Biochemist: The target is a diguanylate cyclase from Enterobacterales, possibly just one domain: MCAAEDAPISLLLVDVDYFNKYNDNYGHPEGDRCLALLGNCLRESLTRDNQLVARYGGEEFALILPESDIQEALRLAQTIIRNVFSLHIEHAFSPFGRVTVSVGISTARAVDIAGSQQNIIIAADQALYQAKRGGRNRHAFVGV

The starting antibody Fv, numbered sequentially along each chain, is: VH: EVQLQESGPSLVKPSQTLSLTCSVTGDSVTSDYWSWIRKFPGNKLEYMGYILKSGLTYYHPSLKSRISITRDTSKNQYYLQLNSVTTEDTATYYCAREEGLYWGQGTSVTVSS VL: DIVLTQSPATLSVTPGDSVSLSCRASQSISDNLHWYQQKSHESPRLLIKYADELESGIPSRFSGSGSGTDFTLSINSVETEDFGMYFCQQDFILPLTFGGGTKLEIK

Folding the sequences together gives this model.
């Protein structure tokens, strides 16, 4: 594999909306089951074998999309949001009545990531902030 | 209600470090993105950088070698350091919360011998 | 960097006139364009977010439109308190950038 590919790489940061309220009211064992269902949903939403889903934090997931431009990343984000919504996992303490996710997206060239790995993470995290500020259960994009 | 207030020197000599403090009330400095923005003579605005909820920082590429943004959660403050200042750093400096709803009053800083 | 070009640089009007201020982005920024007002000796004040969403507490004579690269702030029947600087700002691509501003002044 050519290590110096100049193809785009996209990063999605996925955060579970109102998850602290979920745990506080349903308990941590139920929260852990919810995260397992979401992880499986995210993996099943992937369209290519070279795409990865990883747990990024307590209620965050990261999706790494090699050779994926902004349009492909946007389509996957929309699919994820719909798929999670369609699971119909009850969340009585969310304004949505069910578990939803917010998604932050960024895209960079592989060569630029080698030079500054933090920038794509920072941009995706800011995009996630914009999605949450915009009302949750949605995606946003910030470029590097 | 969220309030931000800048404090620091109004005059700094060239080659020195400019240090400013933003004091935050009505919100936690760890609950949002917190930024520094400056307005040059002639009304040009520049987004200098910000600190994320996680503590990671983003800096404008033109400032990256000389800027530092940090915070102190116990005092509910965040800080700007700008090293090796020149007269081109003369500006009004604002702290702001990321969504742009809350700005400090601004503090005027002149870089002069 | 995304360059935001505002025009005109200065707009002289009489109270009661209706005006439009332009902001043009150097490449598409979707609807990630926000408008600020800054009066003399005051901090910037958010007016419009995401091209066309009026911020709470802002008079309805202000409105925004546009997407992609061309954006407009409109003021219907300018009032004396509206004179000052107007800036556009984008948060679609890092670094975050502002336009150069339009000064709205009394004729």
């Amino acid at each position: 594999m050519c290590a110096a590919e100049d193809a785009p790489i996209s990063l999605l940061l996925v955060d579970v909306d109102y998850f602290n309220k979920y745990n506080d009211n349903y308990g941590h064992p139920e929260g852990d089951r919810c995260l397992a269902l979401l992880g499986n949903c995210l993996r099943e939403s992937l369209t290519r074998d070279n795409q990865l889903v990883a747990r990024y934090g307590g209620e965050e997931f990261a999706l790494i999309l090699p050779e994926s431009d902004i349009q492909e990343a946007l389509r996957l984000a929309q699919t994820i949001i719909r798929n999670v919504f369609s699971l119909h996992i009850e969340h009585a303490f969310s304004p949505f009545g069910r578990v939803t996710v917010s998604v932050g997206i960024s895209t960079a060239r592989a060569v630029d990531i080698a030079g500054s790995q933090q920038n794509i993470i920072i941009a995706a995290d800011q995009a996630l902030y914009q999605a949450k500020r915009g009302g949750r259960n949605r995606h946003a994009f910030v470029g590097v | 209600e969220v309030q931000l207030q800048e404090s620091g020197p109004s005059l700094v000599k060239p080659s020195q470090t400019l240090s400013l403090t933003c004091s935050v009330t009505g919100d936690s400095v760890t609950s949002d993105y917190w930024s520094w923005i400056r307005k040059f003579p002639g009304n040009k605005l520049e987004y200098m950088g910000y600190i994320l909820k996680s503590g990671l920082t983003y800096y404008h590429p033109s400032l990256k070698s000389r800027i530092s943004i940090t915070r102190d959660t116990s005092k509910n403050q965040y800080y700007l350091q700008l090293n090796s200042v020149t007269t081109e750093d003369t500006a009004t400096y604002y702290c702001a919360r990321e969504e742009g709803l809350y700005w400090g009053q601004g503090t005027s800083v002149t870089v002069s011998s | 960097d995304i360059v935001l070009t505002q025009s005109p640089a200065t707009l002289s009007v009489t109270p009661g006139d209706s005006v439009s201020l332009s902001c043009r982005a150097s490449q598409s920024i979707s609807d990630n364009l926000h408008w600020y007002q800054q009066k003399s000796h005051e901090s910037p004040r958010l007016l419009i977010k995401y091209a066309d969403e009026l911020e709470s507490g802002i008079p309805s004579r202000f409105s925004g439109s546009g997407s992609g690269t061309d954006f407009t702030l409109s003021i219907n029947s300018v009032e004396t308190e509206d004179f000052g600087m107007y800036f556009c700002q984008q948060d679609f691509i890092l670094p975050l950038t502002f336009g150069g501003g339009t000064k709205l002044e009394i004729k």

Where do they meet?

Structural biologist: Along the target helix carrying Ile122, Asp125, Gln126, Tyr129, Gln130 and Arg133, and at its Phe141–Gly143 tail. All structures and outcomes here come from evaluating computer-modelled interfaces, not from measurement.

Biochemist: What happens with heavy-chain Y33I and L56F?

Structural biologist: Tyr33 hydrogen-bonds to target Asp125 and the Gln126 backbone and lies against Tyr129; Leu56 grazes target Gln118 and Ile122. The design comes out far behind in the prediction. It has no reliable placement, though losing Tyr33's hydrogen bonds may contribute.

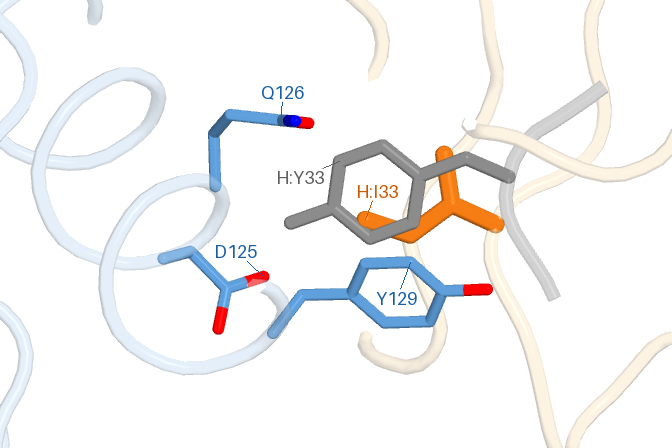
Heavy-chain Y33I by target Asp125, Gln126 and Tyr129, with the old side chain gray, the new orange and target residues blue. Here and below, any dashes link polar atoms that lie close in one sampled model; the description keeps to bonds found in a majority of the models.

Biochemist: And heavy-chain E99D with light-chain I93Y?

Structural biologist: Glu99 hydrogen-bonds to target Tyr129 and touches Arg133; Ile93 rests on target Gly143. This design comes out ahead and becomes the parent sequence. Asp99 forms a salt bridge with Arg133, perhaps because the shorter acid is better positioned. Tyr93 keeps the Gly143 contact, and either substitution could be responsible.

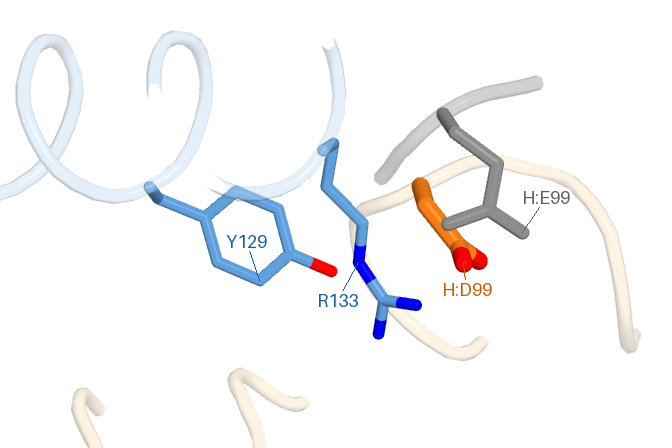
Heavy-chain E99D beside target Tyr129 and Arg133.

Biochemist: How about heavy-chain D32E and light-chain Y93G?

Structural biologist: Asp32 hydrogen-bonds to target Tyr129, leans on it and pairs with Arg133; Tyr93 covers target Gly143. The prediction puts this far behind. Glu32 keeps both polar links, but it and Gly93 lose close packing, a likely cost.

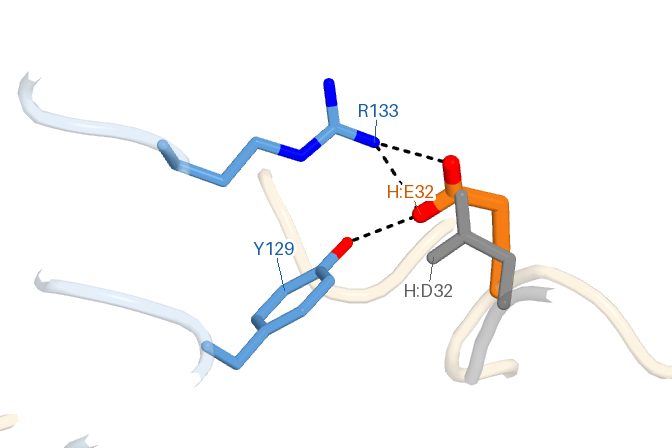
Heavy-chain D32E beside target Tyr129 and Arg133.

Biochemist: What of heavy-chain L56Y and R97L?

Structural biologist: Leu56 skims target Gln118 and Ile121, while Arg97 sits near the like-charged target Arg133. The pair comes out behind. Leu97 removes that repulsion, but Tyr56 gains little, and heavy-chain Asp32 and Tyr33 lose hydrogen bonds, which may outweigh the relief.

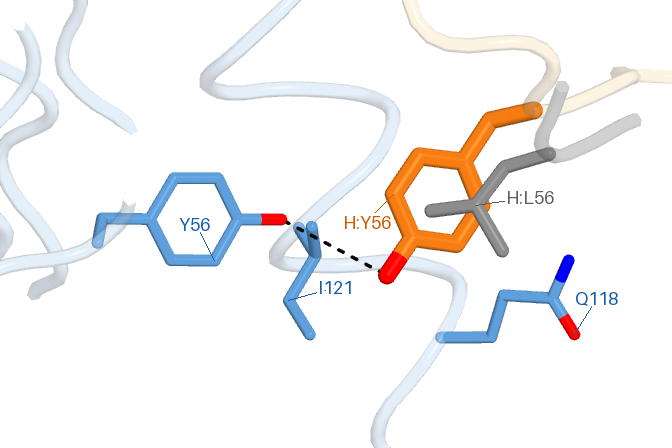
Heavy-chain L56Y near target Tyr56, Gln118 and Ile121.

Biochemist: Suppose heavy-chain Y33W joins light-chain D91K, F92H and L94A?

Structural biologist: Tyr33 contacts target Asp125 and Tyr129, and Asp91 hydrogen-bonds to target Gln130. Phe92 and Leu94 touch target Phe141 and Ala123 respectively, and both bond to Gly143's backbone. This falls far behind in the prediction. Without a dependable model of the complex, no single substitution can be blamed.

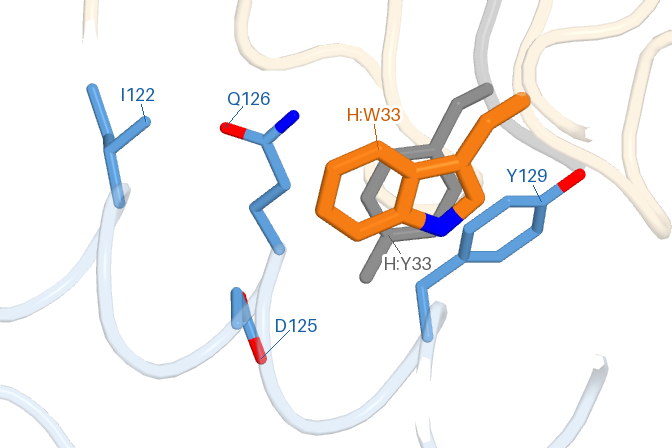
Heavy-chain Y33W among target Ile122, Asp125, Gln126 and Tyr129.

Biochemist: And heavy-chain Y50V with R97L?

Structural biologist: Tyr50 hydrogen-bonds to target Gln126, and Arg97 lies near target Arg133. The design comes out about level, so the parent sequence stays. Val50 loses the bond, Leu97 drops the repulsion, and heavy-chain Leu56 settles against target Ile122; these effects may cancel.

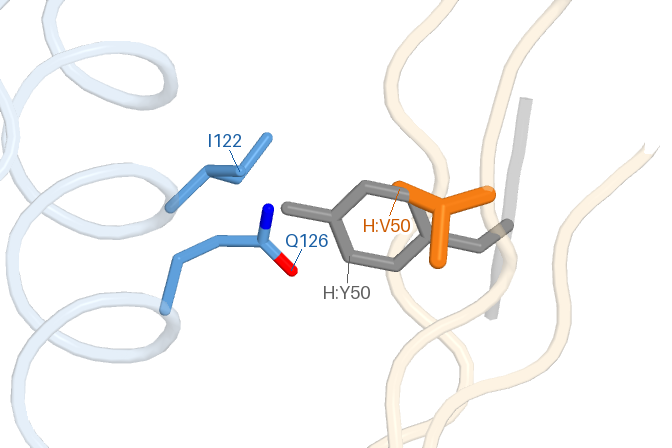
Heavy-chain Y50V near target Ile122 and Gln126.

Biochemist: What about heavy-chain Y33N and light-chain F92Q?

Structural biologist: Tyr33 bonds to target Asp125 and touches Tyr129; Phe92 lies against target Phe141 and bonds to Gly143's backbone. Together they come out ahead in the prediction, giving a new parent sequence. Asn33 keeps only the Tyr129 contact, so Tyr33's hydrogen bonds appear dispensable. Gln92 adds a hydrogen bond to Phe141's backbone while light-chain Tyr93 takes over the packing, plausibly a better division of labor.

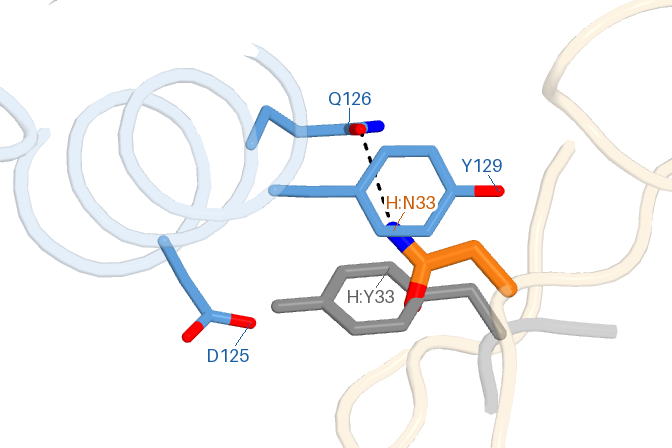
Heavy-chain Y33N by target Asp125, Gln126 and Tyr129.

Biochemist: How do light-chain Y50W, Q92P, Y93R and L94F fare?

Structural biologist: Tyr50 brushes target Gln130. The other three hold the target's Phe141–Gly143 tail, with Leu94 also reaching Ile122 and Ala123. They come out far behind. The binding arrangement is uncertain, but proline cannot donate a backbone hydrogen bond and may disrupt the pairing with the tail.

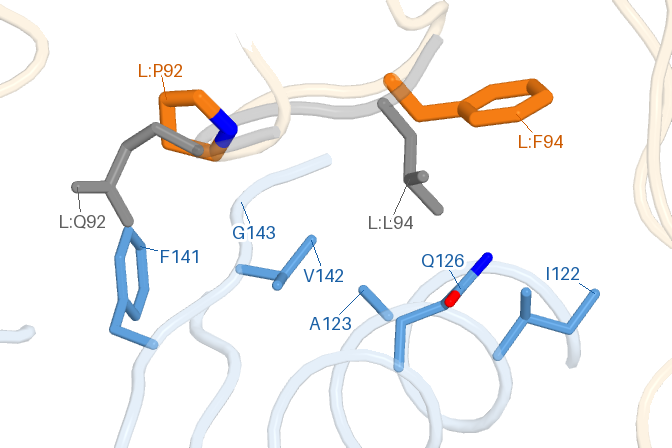
Light-chain L94F and Q92P, overlaid on the earlier design's pose, near target Ile122, Ala123, Gln126 and Phe141–Gly143.

Biochemist: And heavy-chain N33H, Y58R and D99G with light-chain L94Q?

Structural biologist: Asn33 touches target Tyr129, Tyr58 rests on target Ile122, and Asp99 pairs with target Arg133. Leu94 bridges helix and tail. In the prediction this lands far behind. No trustworthy placement emerges, so contacts cannot explain it.

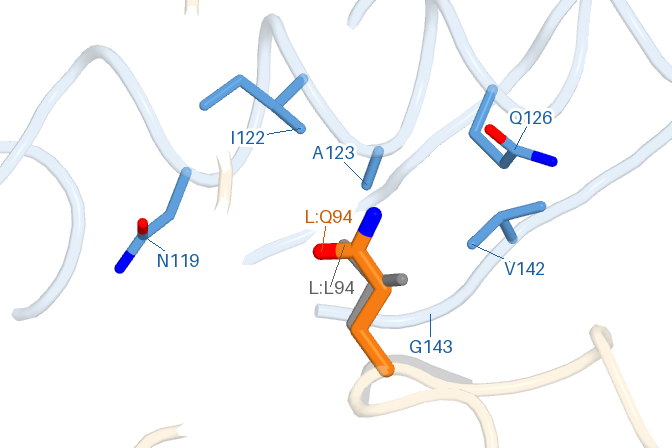
Light-chain L94Q among target Asn119, Ile122, Ala123, Gln126, Val142 and Gly143.

Biochemist: What about heavy-chain Y50G, Y58A and E98D with light-chain L94N?

Structural biologist: Tyr50 grazes target Gln126, Tyr58 covers Ile122, and Glu98 bonds to Gln126 and touches Tyr129. Leu94 contacts target Ile122, Ala123, Val142 and Gly143. This design comes out ahead and is the new parent sequence. Asn94 now hydrogen-bonds to Gln126 while keeping its Gly143 backbone bond, Asp98 stays against Tyr129, and heavy-chain Ser54 gains a bond to target Asp125. Removing two rings may let the loops reseat, though no substitution is isolated.

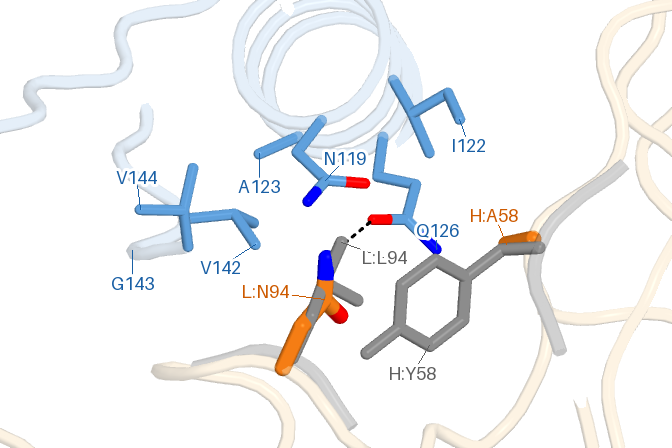
Light-chain L94N and heavy-chain Y58A near target Asn119, Ile122, Ala123, Gln126 and Val142–Val144.

Biochemist: And heavy-chain S54N with light-chain Q92W?

Structural biologist: Ser54 bonds to target Asp125, and Gln92 to the target's Phe141 and Gly143 backbone. The prediction leaves this pair far behind. Trp92 reaches target Ile70 and Phe141, but light-chain Tyr93 loses its Phe141 contact. Both replaced side chains' hydrogen bonds vanish, and added bulk apparently cannot compensate.

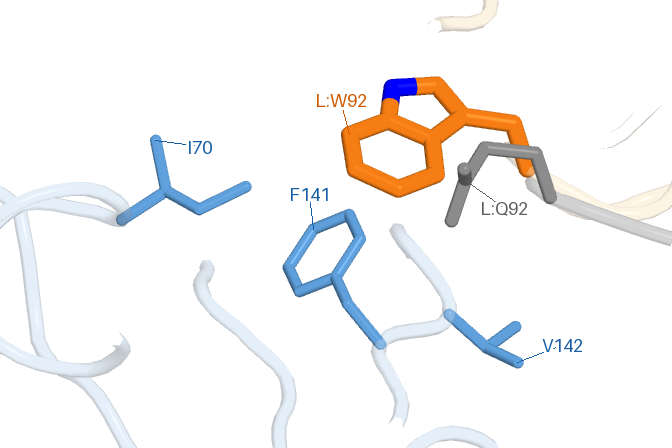
Light-chain Q92W by target Ile70, Phe141 and Val142.

Biochemist: What do heavy-chain N33S and light-chain Y50E do?

Structural biologist: Asn33 lies against target Tyr129; Tyr50 just reaches target Gln130. They come out behind. Ser33 still touches Tyr129 and Glu50 makes no lasting contact, changes too small to explain the result.

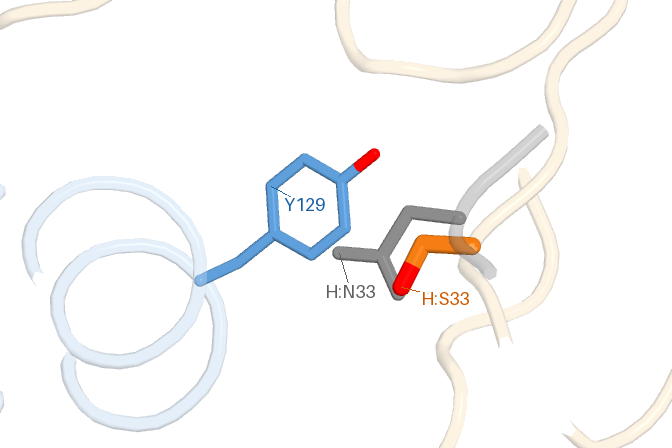
Heavy-chain N33S beside target Tyr129.

Biochemist: How about heavy-chain D32G and D98E?

Structural biologist: Both aspartates touch target Tyr129, and Asp32 also hydrogen-bonds to it and pairs with Arg133. This comes out behind in the prediction. Gly32 loses both polar links and Glu98 only skims Tyr129, probably loosening the hold on that ring.

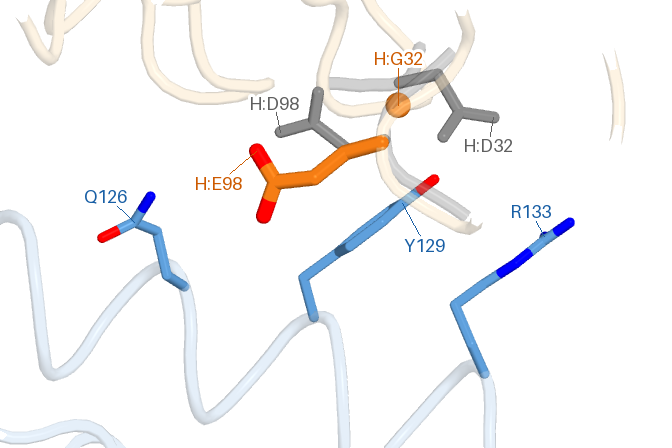
Heavy-chain D32G and D98E near target Gln126, Tyr129 and Arg133.

Biochemist: And heavy-chain D32G with light-chain Q92F?

Structural biologist: Asp32 engages target Tyr129 and Arg133, while Gln92 bonds to the tail's backbone. Far behind is where this comes out. Gly32 again sheds its links, and Phe92 trades a hydrogen bond for packing against target Phe141. The steeper drop suggests glutamine suits this position better than a ring.

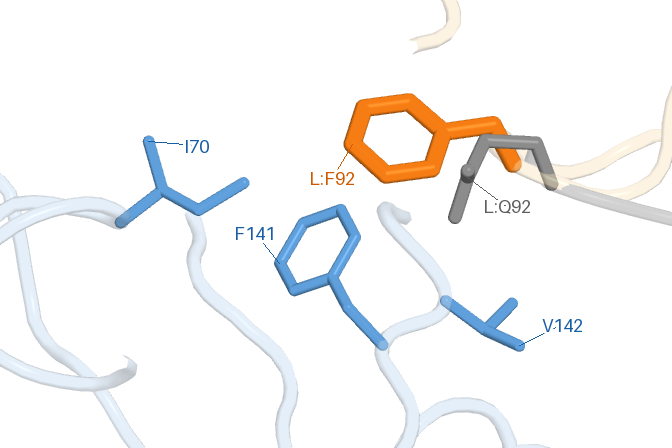
Light-chain Q92F by target Ile70, Phe141 and Val142.

Biochemist: What about heavy-chain S54T and D99Y?

Structural biologist: Ser54 bonds to target Asp125; Asp99 pairs with target Arg133 and bonds through its backbone to Tyr129. The design comes out far behind. Thr54 loses its bond, and Tyr99 lies against Gln126 and Tyr129. Heavy-chain Asp98 takes over the salt bridge, but heavy-chain Leu52 and Leu56 lose contacts, suggesting an unfavorable shift along the helix.

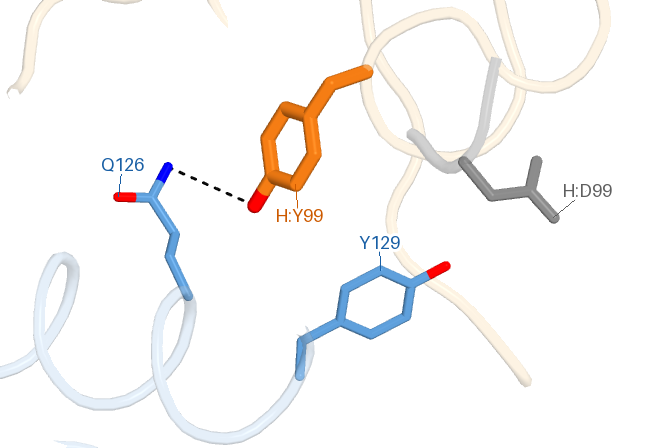
Heavy-chain D99Y near target Gln126 and Tyr129, with the old binder overlaid on the new pose.

Biochemist: And heavy-chain D99N with light-chain Y50S?

Structural biologist: Asp99 engages target Tyr129 and Arg133, and Tyr50 brushes target Gln130. The prediction has this about even, leaving the parent sequence unchanged. Ser50 makes no steady contact. Asn99 loses the salt bridge but keeps the backbone bond to Tyr129, so compact polar shape may matter more than charge.

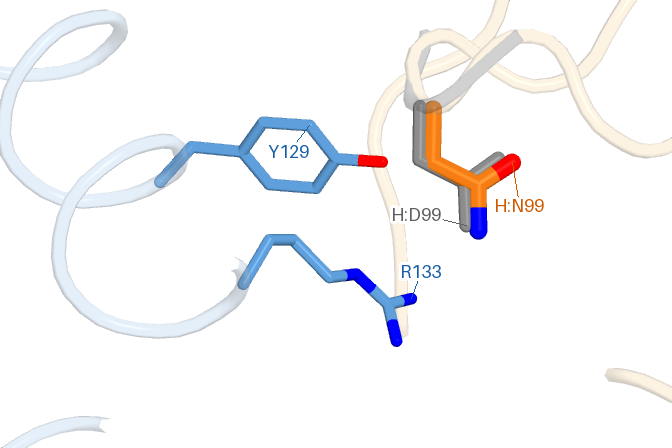
Heavy-chain D99N beside target Tyr129 and Arg133.

Biochemist: Which design is best overall?

Structural biologist: The one with heavy-chain Y33N, Y50G, Y58A, E98D and E99D and light-chain F92Q, I93Y and L94N. It comes out far ahead of the start in the prediction, with a confidently modelled interface: VH: EVQLQESGPSLVKPSQTLSLTCSVTGDSVTSDNWSWIRKFPGNKLEYMGGILKSGLTAYHPSLKSRISITRDTSKNQYYLQLNSVTTEDTATYYCARDDGLYWGQGTSVTVSS VL: DIVLTQSPATLSVTPGDSVSLSCRASQSISDNLHWYQQKSHESPRLLIKYADELESGIPSRFSGSGSGTDFTLSINSVETEDFGMYFCQQDQYNPLTFGGGTKLEIK

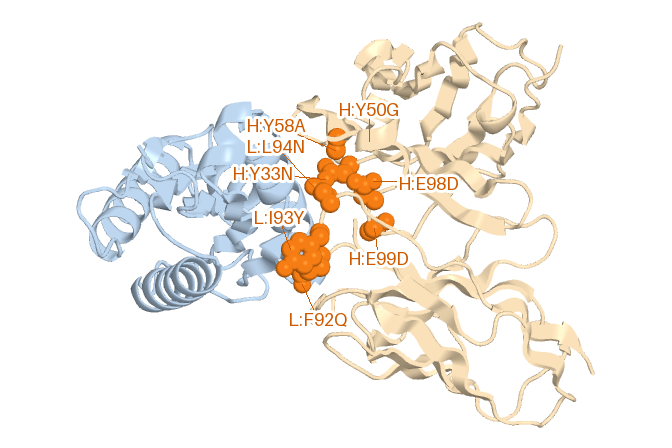
The final complex, target pale blue and binder pale orange, with side chains differing from the start as orange spheres.

Biochemist: So what does this target want?

Structural biologist: The predictions favor compact polar side chains around target Tyr129 and Arg133: heavy-chain Asp32, Asn33, Asp98, and aspartate or asparagine at 99. Further along the helix, heavy-chain Ser54 bonds to target Asp125 and heavy-chain Leu52 and Leu56 cover Ile122, without needing rings at heavy-chain 50 and 58.

On the light chain, they favor Asn32 and Asp91 bonding to target Gln130, Gln92 and Asn94 pairing with the tail's backbone, Asn94 also reaching target Gln126, and Tyr93 against target Phe141 and Gly143.

They disfavor rings at light-chain 92 or heavy-chain 99, glycine at heavy-chain 32 or light-chain 93, and enlarging heavy-chain Ser54. Because substitutions always come in groups, each of these preferences remains an inference.